Redesigning a nanobody against human neuferricin

The target was the cytochrome b5 heme-binding domain of human neuferricin: FRLFIPEELSRYRGGPGDPGLYLALLGRVYDVSSGRRHYEPGSHYSGFAGRDASRAFVTGDCSEAGLVDDVSDLSAAEMLTLHNWLSFYEKNYVCVGRVT

The starting nanobody, numbered sequentially along its chain, was: QVQLQESGGGLVQPGGSLRLSCAASGFTINDYVTSWVRQAPGEGREWVSYISRGGGSTYYADSVKGRFTIARDNVKNTLYLLMDSLKSDDTAVYYCARSKSGIILLEYGGGIDVWGQGTQVTVSS

Predicted complex (target, then binder):
Amino acid sequence: FRLFIPEELSRYRGGPGDPGLYLALLGRVYDVSSGRRHYEPGSHYSGFAGRDASRAFVTGDCSEAGLVDDVSDLSAAEMLTLHNWLSFYEKNYVCVGRVT
Amino acid sequence: QVQLQESGGGLVQPGGSLRLSCAASGFTINDYVTSWVRQAPGEGREWVSYISRGGGSTYYADSVKGRFTIARDNVKNTLYLLMDSLKSDDTAVYYCARSKSGIILLEYGGGIDVWGQGTQVTVSS
Repeated sequence: FRLFIPEELSRYRGGPGDPGLYLALLGRVYDVSSGRRHYEPGSHYSGFAGRDASRAFVTGDCSEAGLVDDVSDLSAAEMLTLHNWLSFYEKNYVCVGRVT
Repeated sequence: QVQLQESGGGLVQPGGSLRLSCAASGFTINDYVTSWVRQAPGEGREWVSYISRGGGSTYYADSVKGRFTIARDNVKNTLYLLMDSLKSDDTAVYYCARSKSGIILLEYGGGIDVWGQGTQVTVSS
């Protein structure tokens, strides 16, 4: 279980020479290597790799402006959606740390 | 009540074009990720395309990139799929779907909470 600064986490994009393939959701860092087809370079959700893009889990905005962790304007229903995603990631992937 | 109603399917020759429509009622279409999913005979479902909340991002399956365009008309509260250069492999039932989430993953169930009834597209000479 590690604490990641965002710069450290950004190294885990699943590319050549990268130390792994991670993403963060609501500050919790998951090893998503078993879901590589979704997150590896060139995949549709590759923009989620190596970052906390919690906002995009609700909005679907996968531009750089949308791949951010700012959820401060989300409704209670939208936050529930994020927590349902968090439960899915907790069931299917290993939590390896948190973003600090 | 929340509903999605597809239309515009039919029989078309290879190389032809179709426009599918999906009228939403009971909710504002721009507030949700909405998508087109297809199921060919004897196959599983495939996410063809989706458009993000607010329309800032779109996705296309590799099999349809450059040929299909997803669009949304917020005044008519309607989702469209413009299909050009149709091939026999595009033969399927096409479903409109609404998602609660911005990510569509089959193993999560796509976060889909509303499905349309489907419209048949048949590409045959």

None of these binders was made or assayed, so all structures and binding effects are predictions.

1. The first round made S57N/K100L. Ser57 in CDR2 had hydrogen-bonded to the backbone of target Cys62, and Lys100 in CDR3 had grazed target Thr81. Computed binding went up, and this variant became the working design. Asn57 hydrogen-bonded to target Asp61, binder Tyr59 took over the bond to target Cys62, and Leu100 still only grazed the target. The longer amide may have suited this target loop, although neither substitution was tried alone.

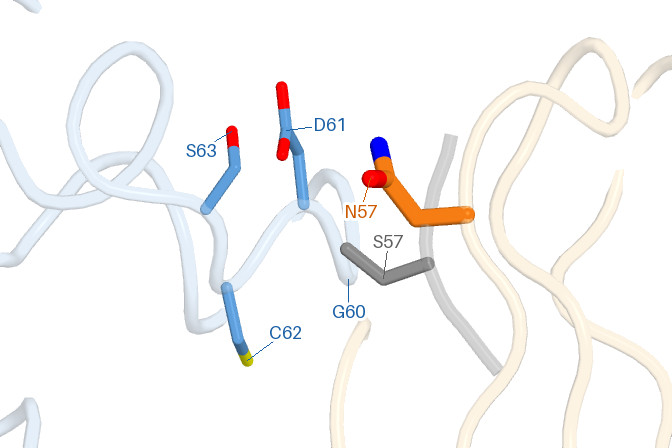
S57N is shown with the old side chain gray, the new one orange, and target Gly60, Asp61, Cys62 and Ser63 blue. The close-ups each come from a single predicted structure, whose polar contacts are dashed; the discussion ignores those that don't recur across predictions.

2. Next, N30S/L106P/I112F changed one CDR1 and two CDR3 residues, none in steady contact with the target. The variant underperformed in silico and was dropped. Pro106 brushed target Arg37 and His38, while Ser30 and Phe112 made no lasting contact. Binder Ser52 and Arg53 lost contacts with target Gly60 and Thr59, but hydrogen bonds formed elsewhere, leaving the cause unclear.

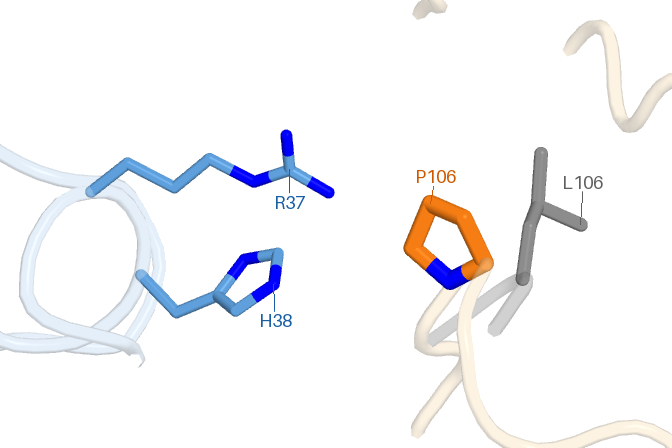
L106P is shown beside target Arg37 and His38.

3. V33N/Y59F replaced Val33 in CDR1, which had lightly touched target Val58, Thr59 and Gly60, and Tyr59 in CDR2, which had rested against target His44 and Cys62 and hydrogen-bonded to the latter's backbone. The pair was inferior by the score and was not kept. Asn33 bonded to the backbone of target Val58, while Phe59 retained only target His44. Losing the tyrosine hydroxyl, and with it a hydrogen bond, plausibly contributed.

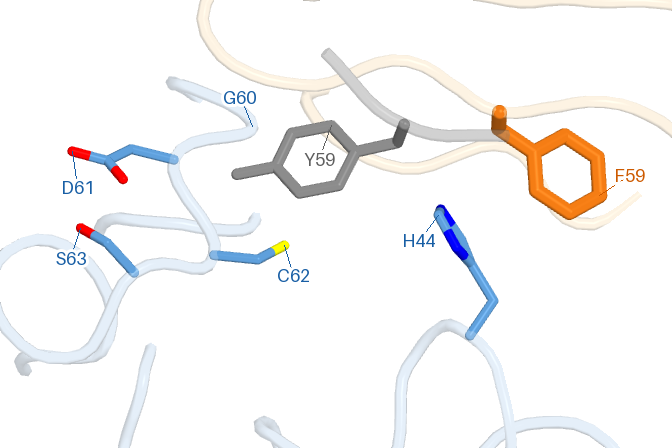
Y59F appears with target His44 and Gly60 through Ser63.

4. This round combined Y50L/Y59W/I104V. In CDR2, Tyr50 had lain against target Tyr45, and Tyr59 against target His44 and Cys62; in CDR3, the Ile104 backbone had hydrogen-bonded to target Tyr45. Computed binding went down sharply, and the working design stood. No reliable complex was predicted, so there were no new contacts to inspect. Shrinking one aromatic side chain while enlarging another may have spoiled the fit around this target loop.

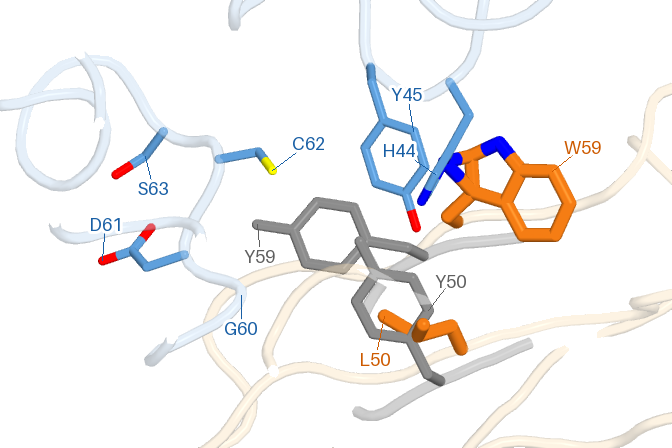
Y59W and Y50L are drawn with target His44, Tyr45 and Gly60 through Ser63.

5. R53H/I103W altered Arg53 in CDR2, which had contacted target Thr59 and formed a salt bridge with target Glu78, and Ile103 in CDR3, which had nestled among target Tyr45, Phe48, Phe57 and Trp85. The variant was far inferior by the score and was discarded. Its placement on the target was uncertain. Tryptophan may have overfilled the aromatic pocket, and histidine, shorter and mostly neutral, would be unlikely to preserve the salt bridge.

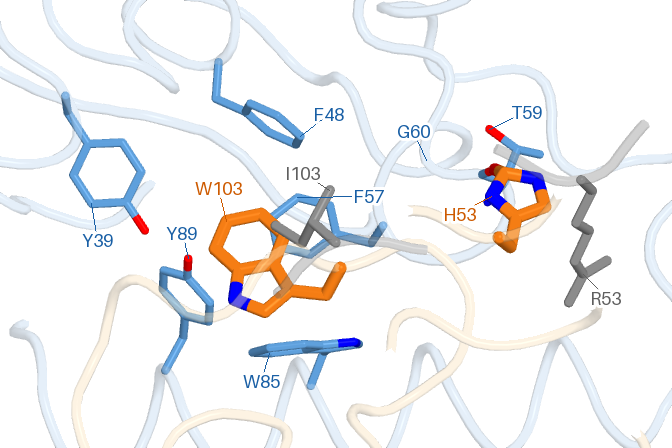
I103W and R53H are shown with target residues including Phe48, Phe57, Thr59 and Trp85.

6. Then came S52Q/L100Q/Y108W. Ser52 in CDR2 had sat against target Gly60; in CDR3, Leu100 had grazed target Thr81 and Tyr108 had covered target Asn84, Trp85 and Phe88. The combination underperformed badly in silico and was set aside. Gln100 and Trp108 kept the same partners, but Gln52 hydrogen-bonded to target His44 and Tyr45, and binder Arg53 lost its salt bridge. The longer glutamine at 52 may have displaced CDR2, at a cost that new hydrogen bonds did not repay.

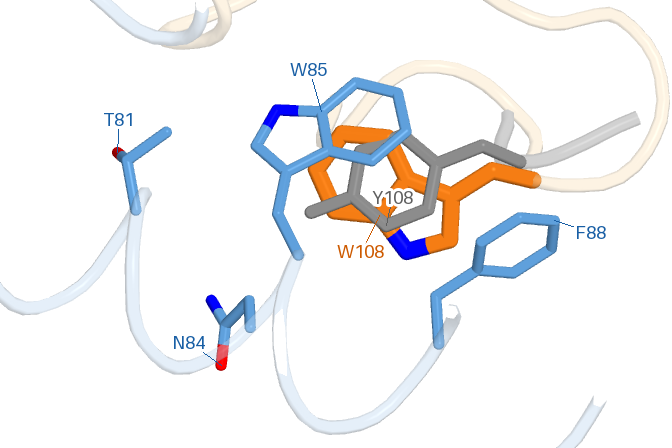
Y108W appears beside target Thr81, Asn84, Trp85 and Phe88.

7. S101W/L105F enlarged two CDR3 residues: Ser101 had leaned on target Trp85, and Leu105 on target His38, Trp85 and Phe88. Computed binding went down, so neither was retained. Trp101 spread across target Thr81, Asn84, Trp85 and Phe88, and Phe105 additionally reached target Tyr39 and Tyr45. However, binder Gly102 lost its backbone hydrogen bond to target Phe57, suggesting that the added bulk disturbed how the loop was seated.

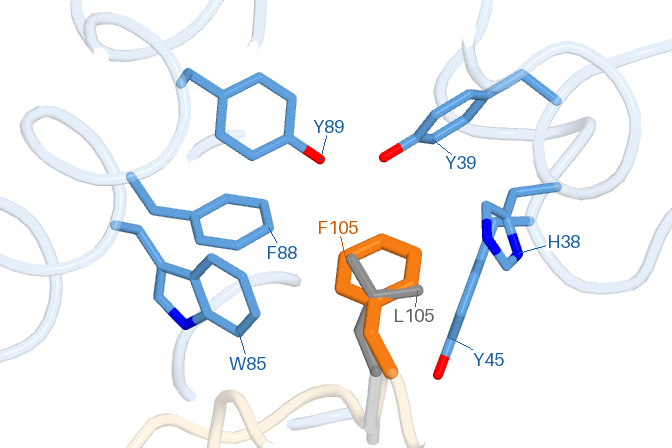
L105F is drawn among target His38, Tyr39, Tyr45, Trp85, Phe88 and Tyr89.

8. I29L/I103L/I104P replaced three isoleucines. Ile29 in CDR1 had no steady target contact, Ile103 had occupied the aromatic pocket, and the Ile104 backbone had bonded to target Tyr45. By the score the result was greatly inferior, and the working design stayed. No dependable binding geometry emerged. Proline restricts the backbone and lacks an amide hydrogen, and leucine branches differently from isoleucine, so either CDR3 change could have unseated the loop.

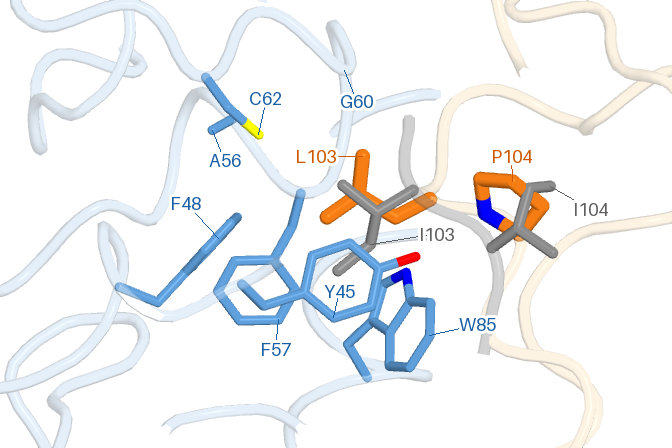
I103L and I104P are shown with target residues including Tyr45, Phe48, Phe57 and Trp85.

9. V33L/L106P/G110Y changed Val33, which had skimmed target Val58 through Gly60, and the CDR3 residues Leu106 and Gly110, which had no stable target partners. The variant outperformed the working design in silico and replaced it. Tyr110 lay against target Asn84 and Trp85, Pro106 brushed target His38, and Leu33 had no steady contact. Added packing or a stiffer loop might have helped, but the individual contributions were not separated.

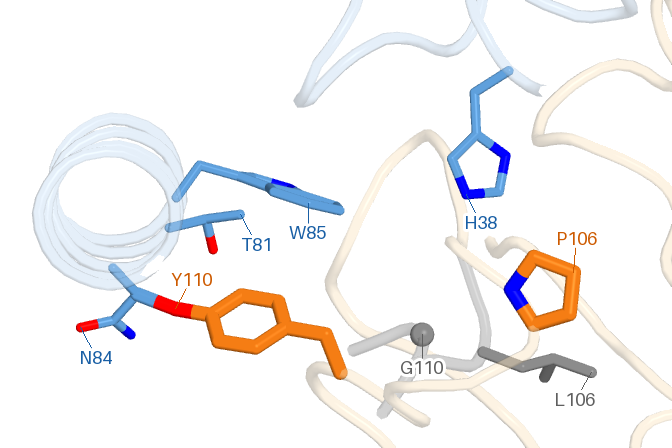
G110Y and L106P appear with target His38, Thr81, Asn84 and Trp85.

10. I29L/N30S paired two CDR1 substitutions at positions lacking steady target contact. Computed binding was essentially unchanged, and the pair was not adopted. Neither new residue engaged the target, which probably explains the small effect despite some rearranged hydrogen bonds elsewhere.

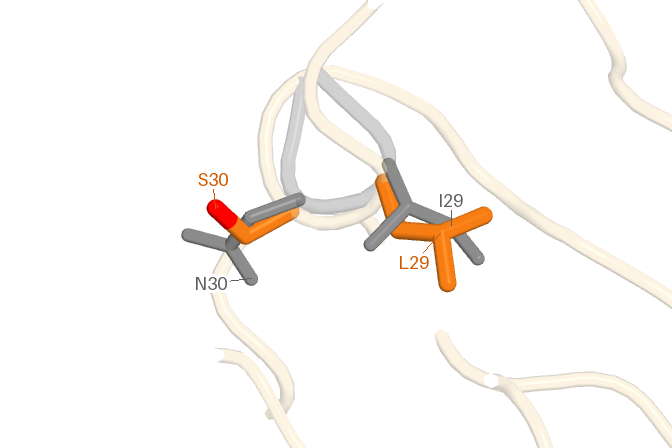
I29L and N30S are shown with no target residue near enough to draw.

11. N30S/I112F revisited Asn30 and Ile112, both still without lasting target contacts. The variant was about level by the score, so the working design remained. Ser30 and Phe112 likewise stayed off the target. This hinted that L106P had contributed to the decline in round 2, although the background differed and that proline had also been part of the gain in round 9.

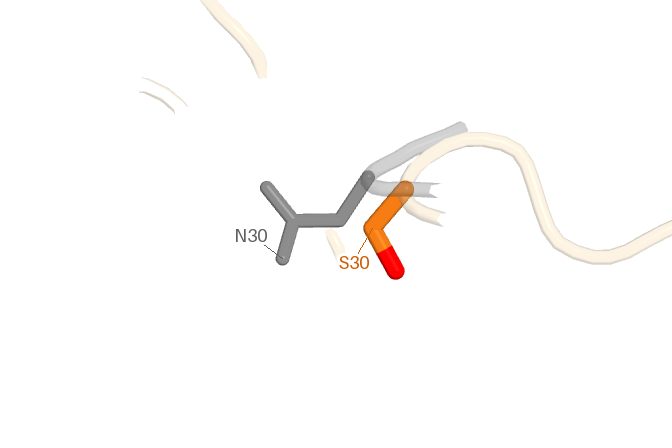
N30S is shown without target residues, as none lies close enough.

12. Y108G/Y110L exchanged two CDR3 tyrosines: Tyr108 had rested on target Phe88, and Tyr110 on target Asn84 and Trp85. The variant performed about equally in silico and was not carried forward. Gly108 only grazed target Phe88, Leu110 made no steady contact, and binder Pro106 settled against target His38. Both rings therefore seemed dispensable here, which cautions against crediting round 9 to Tyr110 alone.

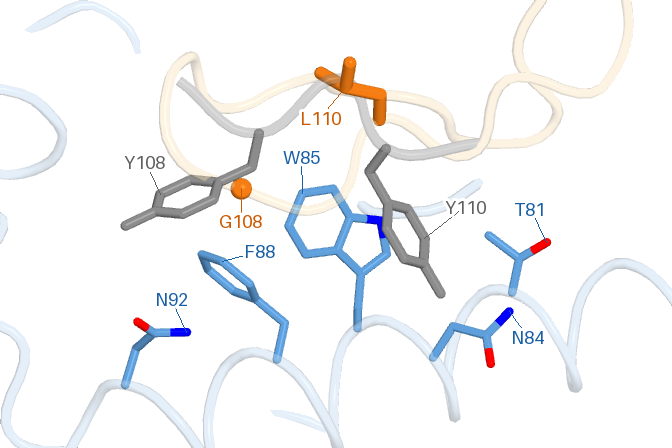
Y110L and Y108G are drawn with target Thr81, Asn84, Trp85, Phe88 and Asn92.

13. I29L/G111D changed Ile29 in CDR1 and Gly111 in CDR3, neither of which had consistently touched the target. The variant was slightly superior by the score and became the working design. Asp111 hydrogen-bonded to target Asn84, whose amide can donate to a carboxylate, while Leu29 stayed clear. Binder Glu107 and Tyr108 gained packing, and Tyr110 lost some. Since I29L had been part of a neutral pair in round 10, Asp111 was the likelier contributor.

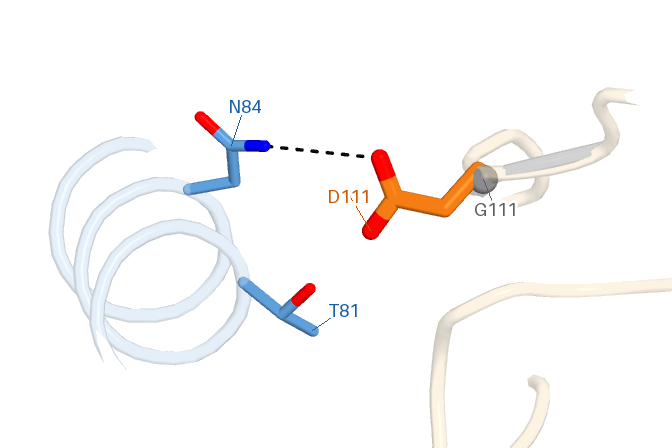
G111D appears beside target Thr81 and Asn84.

14. T58W/Y108L replaced Thr58 in CDR2, which had brushed target His44, and Tyr108, which had lain across target Trp85 and Phe88. Computed binding went down, and the pair was rejected. Trp58 still only brushed its partner, Leu108 kept just target Phe88, and binder Glu107 lost its contacts with target His38 and Phe88. Because glycine had been tolerated at 108 in round 12, the disturbance of Glu107 seemed a better explanation than the missing ring alone.

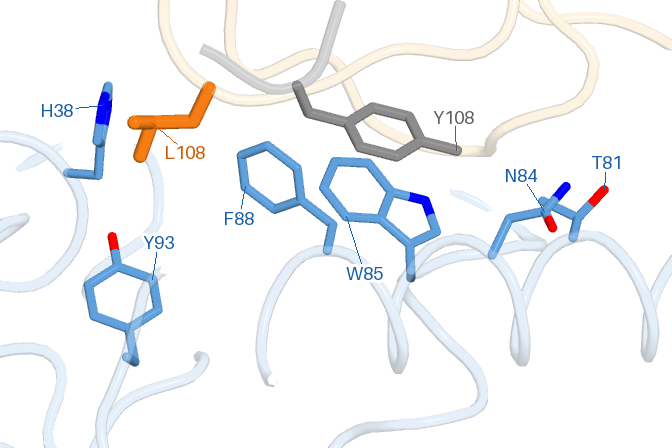
Y108L is shown with target residues including His38, Trp85 and Phe88.

15. L100S/G102W altered Leu100, which had lightly touched target Thr81, and Gly102 in CDR3, whose backbone had hydrogen-bonded to those of target Phe57 and Val58. The variant underperformed severely in silico and was not kept. It could not be placed reliably on the target. Such close backbone pairing probably left no room for tryptophan, though L100S was not assessed separately.

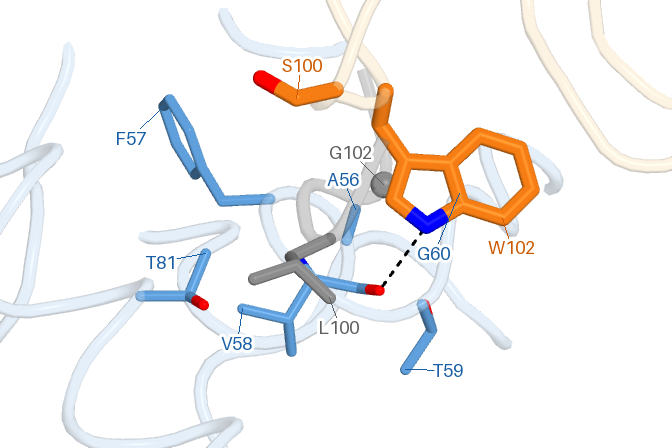
G102W and L100S are drawn with target Ala56 through Gly60 and Thr81.

The best design was that of round 13, with computed binding far above the start. It carried I29L/V33L/S57N/K100L/L106P/G110Y/G111D: QVQLQESGGGLVQPGGSLRLSCAASGFTLNDYLTSWVRQAPGEGREWVSYISRGGGNTYYADSVKGRFTIARDNVKNTLYLLMDSLKSDDTAVYYCARSLSGIILPEYGYDIDVWGQGTQVTVSS

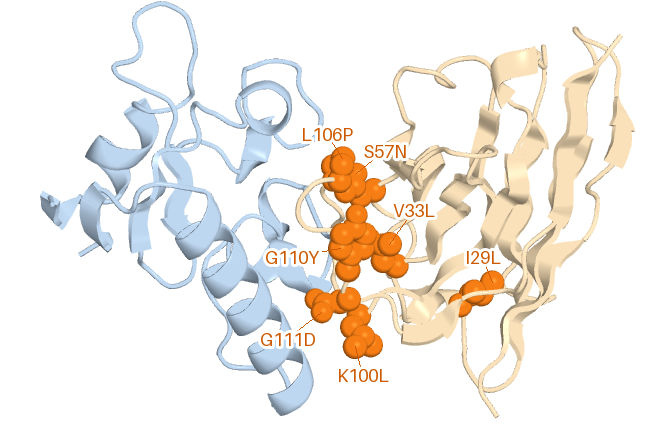
The final complex is shown with the target pale blue, the binder pale orange and the substituted side chains as orange spheres.

The predictions favored a binder that kept its CDR3 core: a small polar Ser101 against target Trp85, Gly102 pairing with the target backbone, a branched hydrophobic Ile103 in the aromatic pocket, and a backbone at 104 able to bond to target Tyr45. Alongside these, aliphatic Leu105 met target His38, Tyr45 and Trp85, and acidic Glu107 paired with target Arg37. In CDR2, they favored Arg53 opposite target Glu78, with Tyr50, Asn57 and Tyr59 around target His44.

Predicted gains came from combined substitutions around this core, including a slight one when an aspartate reached target Asn84. Binder positions 29, 30 and 112 appeared tolerant, and the rings at 108 and 110 could be removed together with little effect. The predictions disfavored combinations that enlarged positions 52, 101, 102, 103 or 105, put proline at 104, replaced Tyr50, Arg53, Tyr59 or Ile103, or loosened the contacts of Glu107.